Biochemist: The target is a bacterial acyl-CoA transferase: MSQRENAIGAVFAVLGQLSLVTMVKRNAALPERIADHAMAILRDGEMGEPEVSLSPLTYHWQHQVAIELFVADPDAAARDSRMDGLLTELASLIEADRTLAGVVEYAEIGQPKFDELAPEGTSGIKACLLPVVLHYSSSGPLN

The starting design is a 63-residue minibinder: VNFDDFTPEERRAFRAFLRALAELYEAELRGDPDPELLRRAEEKYQERQRFARERERRAARRQ

Predicted complex (target, then binder):
Amino acid sequence: MSQRENAIGAVFAVLGQLSLVTMVKRNAALPERIADHAMAILRDGEMGEPEVSLSPLTYHWQHQVAIELFVADPDAAARDSRMDGLLTELASLIEADRTLAGVVEYAEIGQPKFDELAPEGTSGIKACLLPVVLHYSSSGPLN
Amino acid sequence: VNFDDFTPEERRAFRAFLRALAELYEAELRGDPDPELLRRAEEKYQERQRFARERERRAARRQ
């Protein structure tokens, strides 16, 4: 398995530790029920241009993945509080081990950005886009 | 990447997905889960994913 897949998989595993019921979507269908009101989507993102060193030939990646979080609640204050709880827990998990169980050299959390939609007569959804930069190395561009 | 990086097409697709989620959630709260709403939300997710992939391809060419 490539270092790219290992790194993305490590982020996927961290998302699976969130205490709310969260579906991390890379290839999965939406859950049959969303009553627990949280979902995560992990995008593979952009590997970028590596820094290459020699002796030995090594590719150093700053791979930006995107985490998308979604919370639902009829009450706007509850949406804000639940999103904050998710982000706080995610930050704690990554800060406790920025190597993501030794899979990456370190993970760097970026700035969250938010969006919200609450059509009249429906529950509202709050969304967050959170970039994470994964620093890891490989012996080649596809390894 | 953040919302400012989305094309207008991706932004619209993303908000269509949010709307589909809101409708699905509301139906579930009423105790009347609807397979059509689930399928529609999945469709909007896939459409949004297509635009996101296109944005990523354009970004790769700029590097």

How does it sit?

Structural biologist: Its first helix lays F14, F17, L18 and L21 against target F70, on a strand. Its second helix reaches target L30 and R43. All structures and outcomes here come from computation rather than measurement.

Biochemist: What about V to M at position 1 and E to Q at position 42?

Structural biologist: V1 grazes target L129 and P131; E42 hydrogen-bonds to the backbone of target L30. The pair is expected to help, making this the current lead. M1 reaches target A66 and Q42 keeps the bond. Added packing may contribute, but neither mutation is isolated.

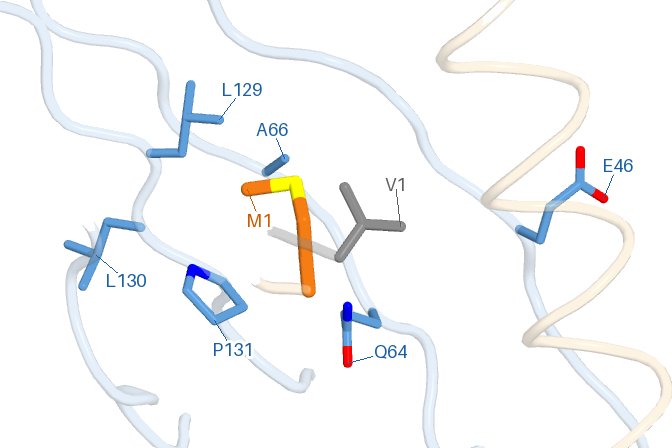
V to M at position 1 near target A66, L129 and P131, with the old side chain gray, the new orange and the target blue. Each close-up shows one of several predicted models, with close polar atoms joined by dashes; the text follows the consensus of the predictions, so the two can differ.

Biochemist: Next, F to L at position 3, Q to D at 49 and A to E at 59?

Structural biologist: F3 touches target K113 through D115 and L129, Q49 meets target R43, and A59 has no steady partner. This is expected to help and becomes the current lead. L3 retains target D115 and L129, while D49 forms a salt bridge with R43, plausibly the gain.

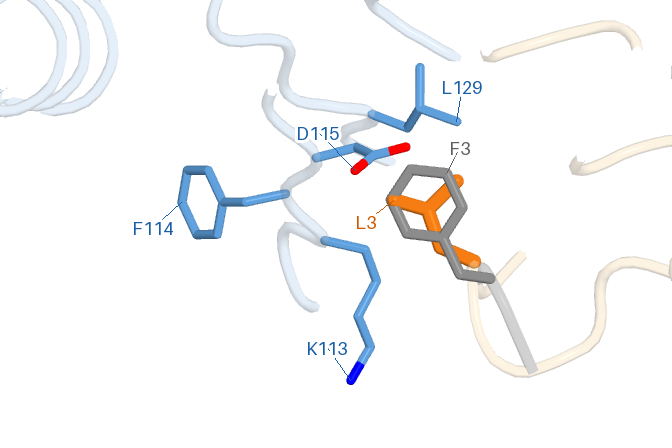
F to L at position 3, beside target D115 and L129.

Biochemist: And E to Y at position 26, Y to I at 45 and A to Q at 52?

Structural biologist: E26 hydrogen-bonds to target S123, and Y45 to target R43, which A52 skims. Together they are expected to hurt. Y26 gains target A72 through P74 and Q52 bonds to R43, perhaps not repaying R43's lost bonds with binder Y45 and E56.

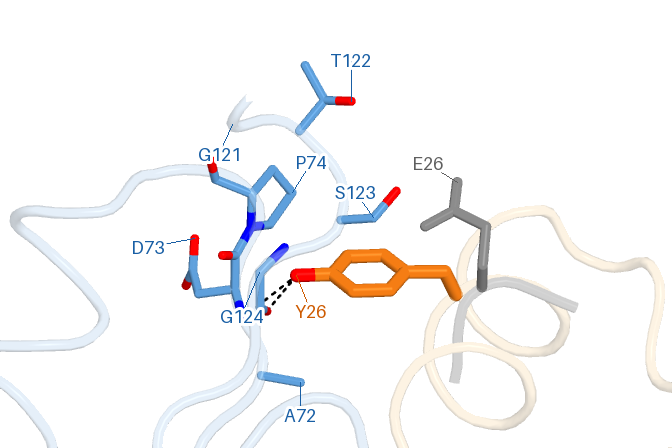
E to Y at position 26, near target D73 and S123.

Biochemist: How about R to Y at position 15 and A to S at 41?

Structural biologist: R15 pairs with target D115; A41 brushes target L30. Little change is expected, so the current lead stays. Y15 hydrogen-bonds to D115 and touches target P119, possibly compensating for the salt bridge.

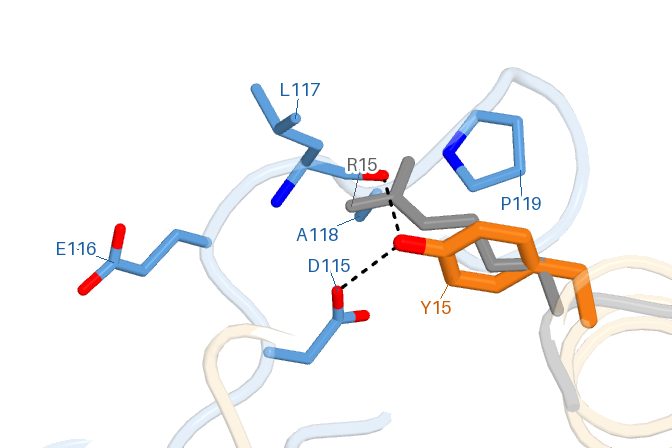
R to Y at position 15, with target D115 and P119.

Biochemist: L to F at position 3, F to M at 6 and R to E at 53?

Structural biologist: L3 and F6 contact target L129; R53 lies near target R43. These mutations are expected to hurt. F3 regains its earlier contacts, but M6 only skims L129 and E53 finds no steady partner. Thinner cover over L129 may matter.

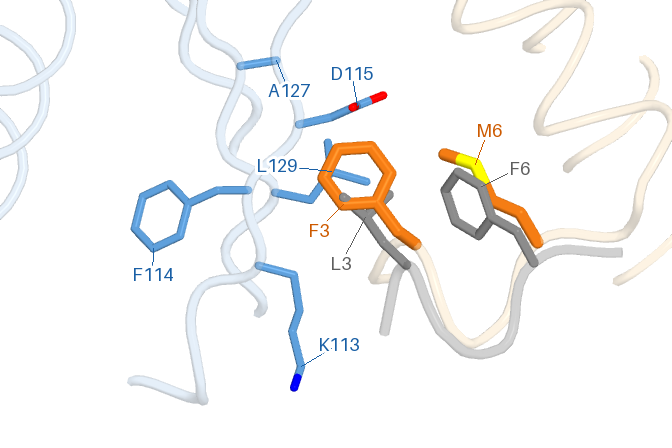
L to F at position 3 and F to M at 6, around target L129.

Biochemist: What of L to V at position 18, L to V at 29 and E to H at 56?

Structural biologist: L18 touches target F70, D115 and L117, L29 grazes target S123, and E56 pairs with target R43. This is expected to hurt badly. The binder shifts, V18 leaves F70, and H56 meets target E46. Lost hydrophobic bulk and charge pairing could both contribute.

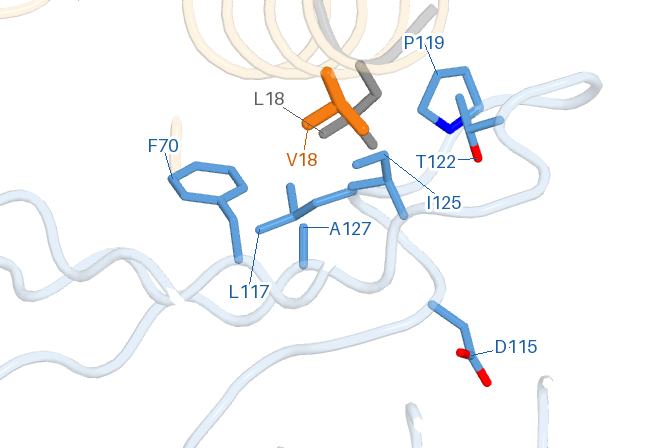
L to V at position 18, near target F70 and L117.

Biochemist: F to Y at position 14 and E to D at 59?

Structural biologist: F14 rests against target F70, A127 and L129; E59 brushes target Q64. The expected effect is neutral, and neither is kept. Y14 retains only A127, though an aromatic ring may suffice here.

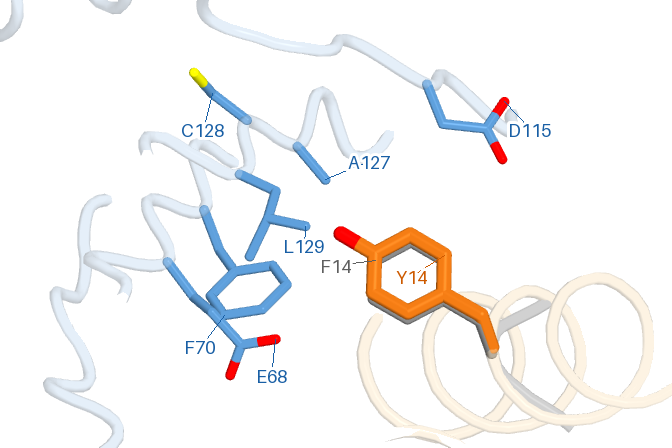
F to Y at position 14, beside target F70 and A127.

Biochemist: Then Q to R at position 42 and E to Y at 56?

Structural biologist: Q42 touches target L30, and E56 bridges to target R43. The pair is expected to hurt greatly. R42 still contacts L30 and Y56 lies against R43, suggesting that packing cannot replace the negative charge.

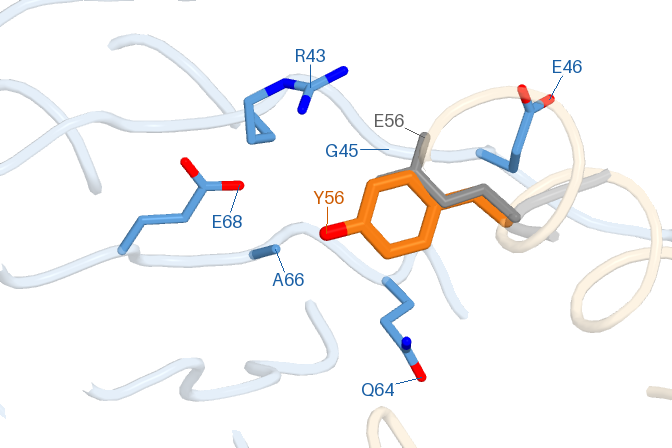
E to Y at position 56, with target R43 and E46.

Biochemist: F to I at position 14 and A to L at 60?

Structural biologist: F14 covers target F70, A127 and L129; A60 meets target E46. They are expected to hurt severely. The binder repositions, with I14 on target F114 and L117, and L60 on target G48. Branched isoleucine may fit the ring's site poorly.

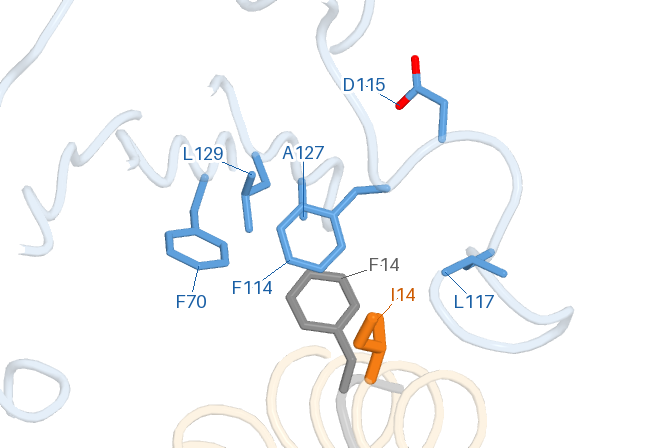
F to I at position 14, among target F70, F114 and L117.

Biochemist: What about Y to M at position 25 and E to N at 28?

Structural biologist: Y25 contacts target A72 and S123, and E28 target R33. This design is expected to help and becomes the current lead. M25 fits against target H37, A38 and A72, N28 bonds to the backbone of target I34, and binder L18 gains target I125 and A127. The helix probably seats more snugly.

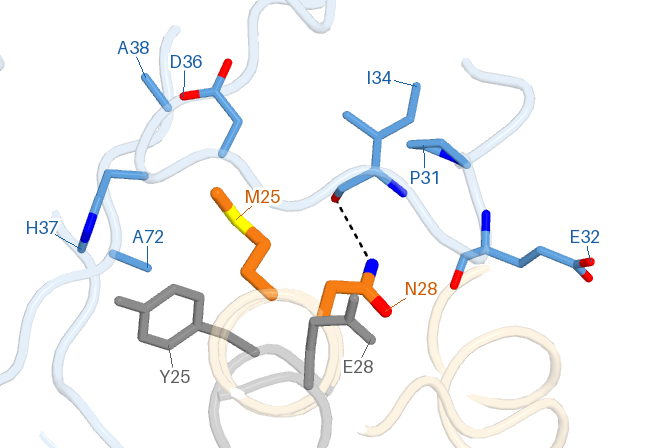
Y to M at position 25 and E to N at 28, near target I34, H37 and A72.

Biochemist: L to N at position 18 and Q to M at 42?

Structural biologist: L18 sits among target F70, L117, I125 and A127; Q42 touches target L30. These are expected to hurt sharply. No reliable binding arrangement emerges, so new contacts are unknown, but burying polar asparagine there would likely be costly.

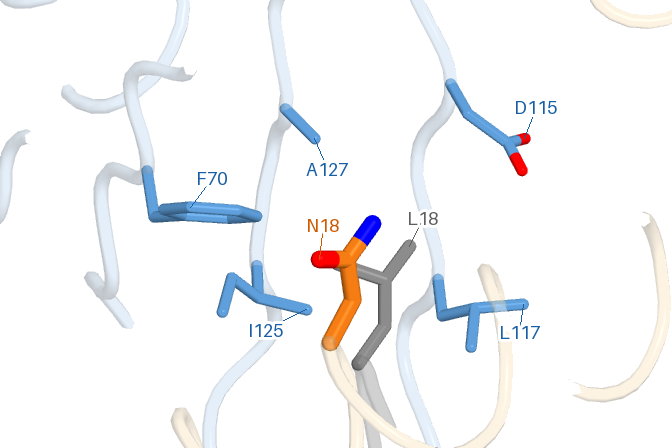
L to N at position 18, overlaid on the current lead's pose beside target F70 and I125.

Biochemist: L to F at position 3 again, with E to M at 26?

Structural biologist: L3 now touches target K113, and E26 bonds to the backbone of target S123. No real difference is expected; the current lead stands. F3 spreads to target L129 and M26 reaches target A72 and P74, perhaps offsetting the lost bond.

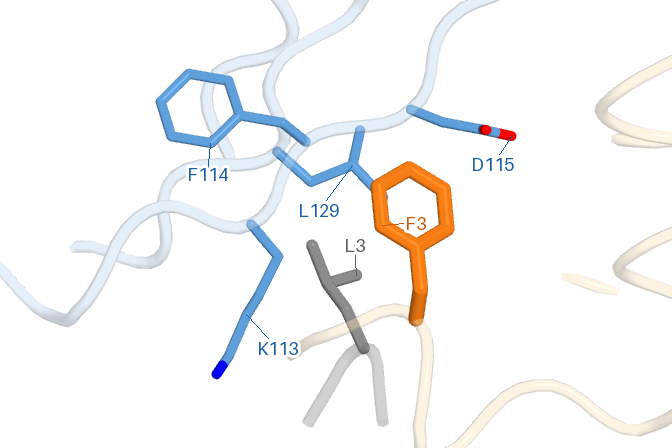
L to F at position 3, with target K113 and L129.

Biochemist: E to F at position 26, Y to I at 45 and R to N at 53?

Structural biologist: E26 bonds to target S123, and Y45 to target R43, which R53 approaches. The result is expected to be level, so none is kept. F26 covers target A72 through P74, I45 touches target A28 and L30, and N53 bonds to R43. Relieved repulsion may balance losing tyrosine's bond.

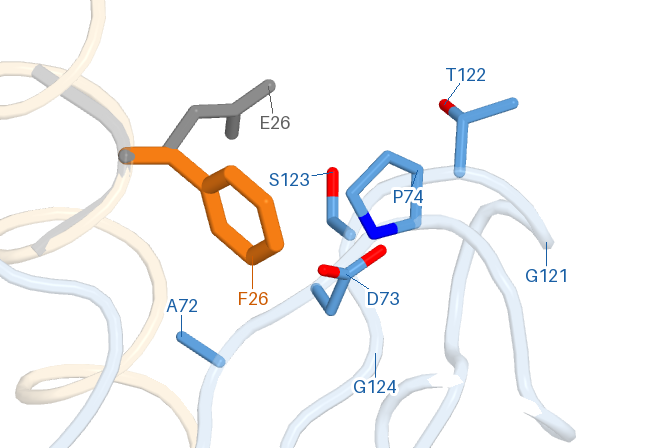
E to F at position 26, near target P74 and S123.

Biochemist: And Y to R at position 45 with A to Q at 52?

Structural biologist: Y45 contacts target N27, A28, I41 and R43; A52 skims that arginine. This is expected to hurt considerably. R45 bonds to A28's backbone but brings positive charge beside R43, and binder E56 loses its salt bridge. Repulsion is a likely cause.

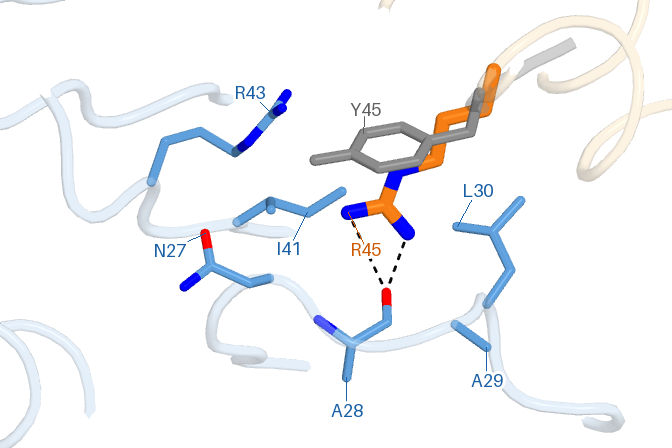
Y to R at position 45, beside target A28 and R43.

Biochemist: F to N at position 14, L to H at 38 and A to I at 41?

Structural biologist: F14 covers the target's F70 patch, L38 touches target L30 and E32, and A41 grazes L30. The combination is expected to hurt. H38 bonds to that loop's backbone and I41 meets L30, but N14 holds no steady contact, which probably outweighs those gains.

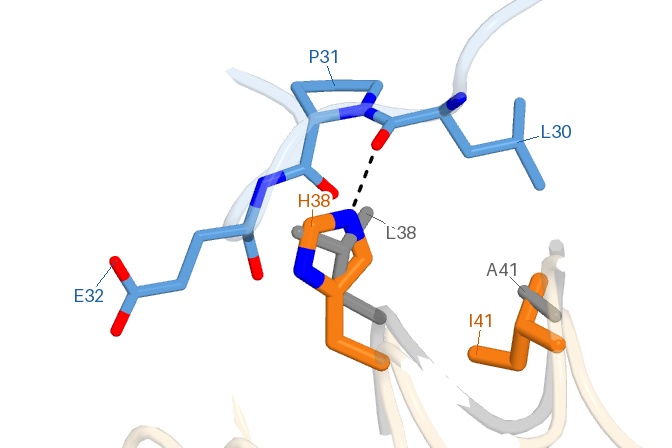
L to H at position 38 and A to I at 41, along target L30, P31 and E32.

Biochemist: P to L at position 33, Y to F at 45 and E to R at 56?

Structural biologist: P33 touches target R33; Y45 and E56 both bond to target R43. These too are expected to hurt. L33 keeps its partner and R56 pairs with target E46, but both bonds to R43 disappear, the likely cost.

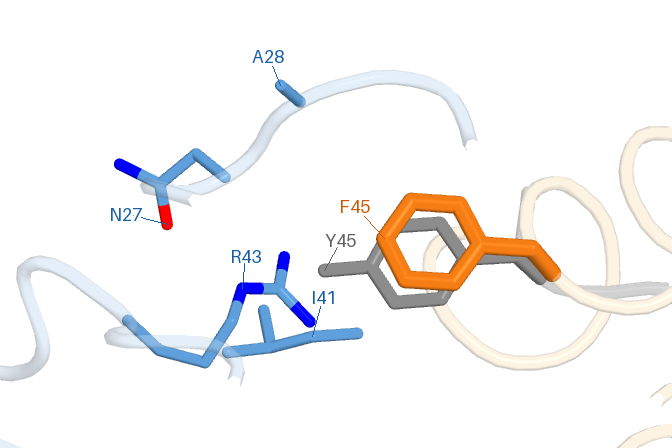
Y to F at position 45, near target A28 and R43.

Biochemist: F to L at position 14, P to V at 33 and A to S at 60?

Structural biologist: The old residues meet target F70, R33 and E46, respectively. The mutations are expected to hurt. V33 and S60 keep their partners, while L14 moves to target D115, again suggesting that the ring matters.

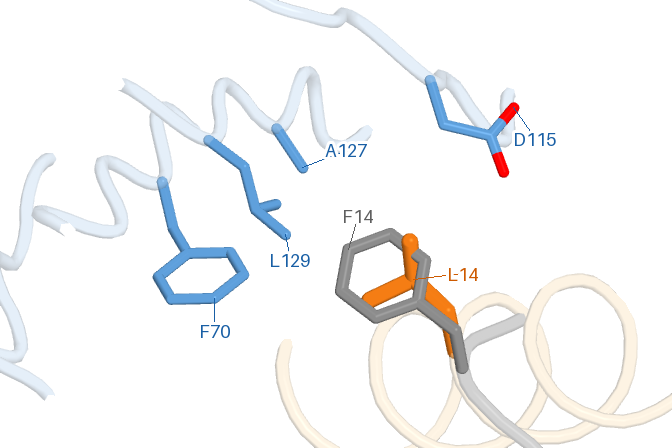
F to L at position 14, with target F70 and D115.

Biochemist: Which design is best overall?

Structural biologist: The one carrying M1, L3, M25, N28, Q42, D49 and E59, predicted to be far better than the start: MNLDDFTPEERRAFRAFLRALAELMEANLRGDPDPELLRRAQEKYQERDRFARERERREARRQ

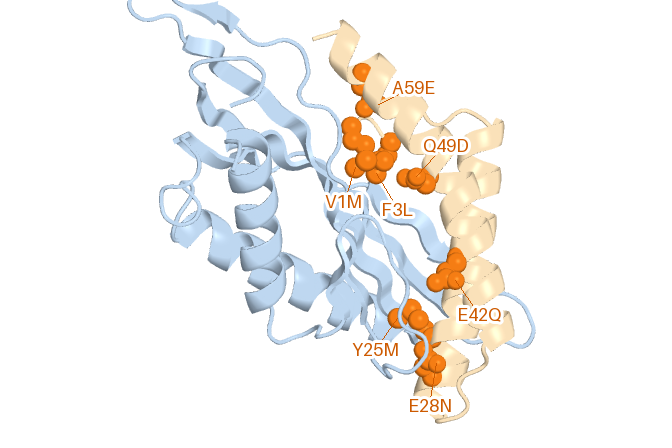
The final complex, with the target pale blue, the binder pale orange and mutated side chains as orange spheres.

Biochemist: So what does this target want?

Structural biologist: The predictions favor a hydrophobic helix face over target F70, I125 and A127, with an aromatic at binder position 14 and leucine at 18, supported by F17 and L21. They favor binder M25 and N28 together near target I34 through A38, and acidic binder residues 49 and 56 around target R43. Binder positions 3 and 26 look more tolerant. Since mutations come in groups, individual roles remain inferences, but the predictions argue against nonaromatic residues at 14, smaller or polar ones at 18, positive charge at 45 and losing the acid at 56.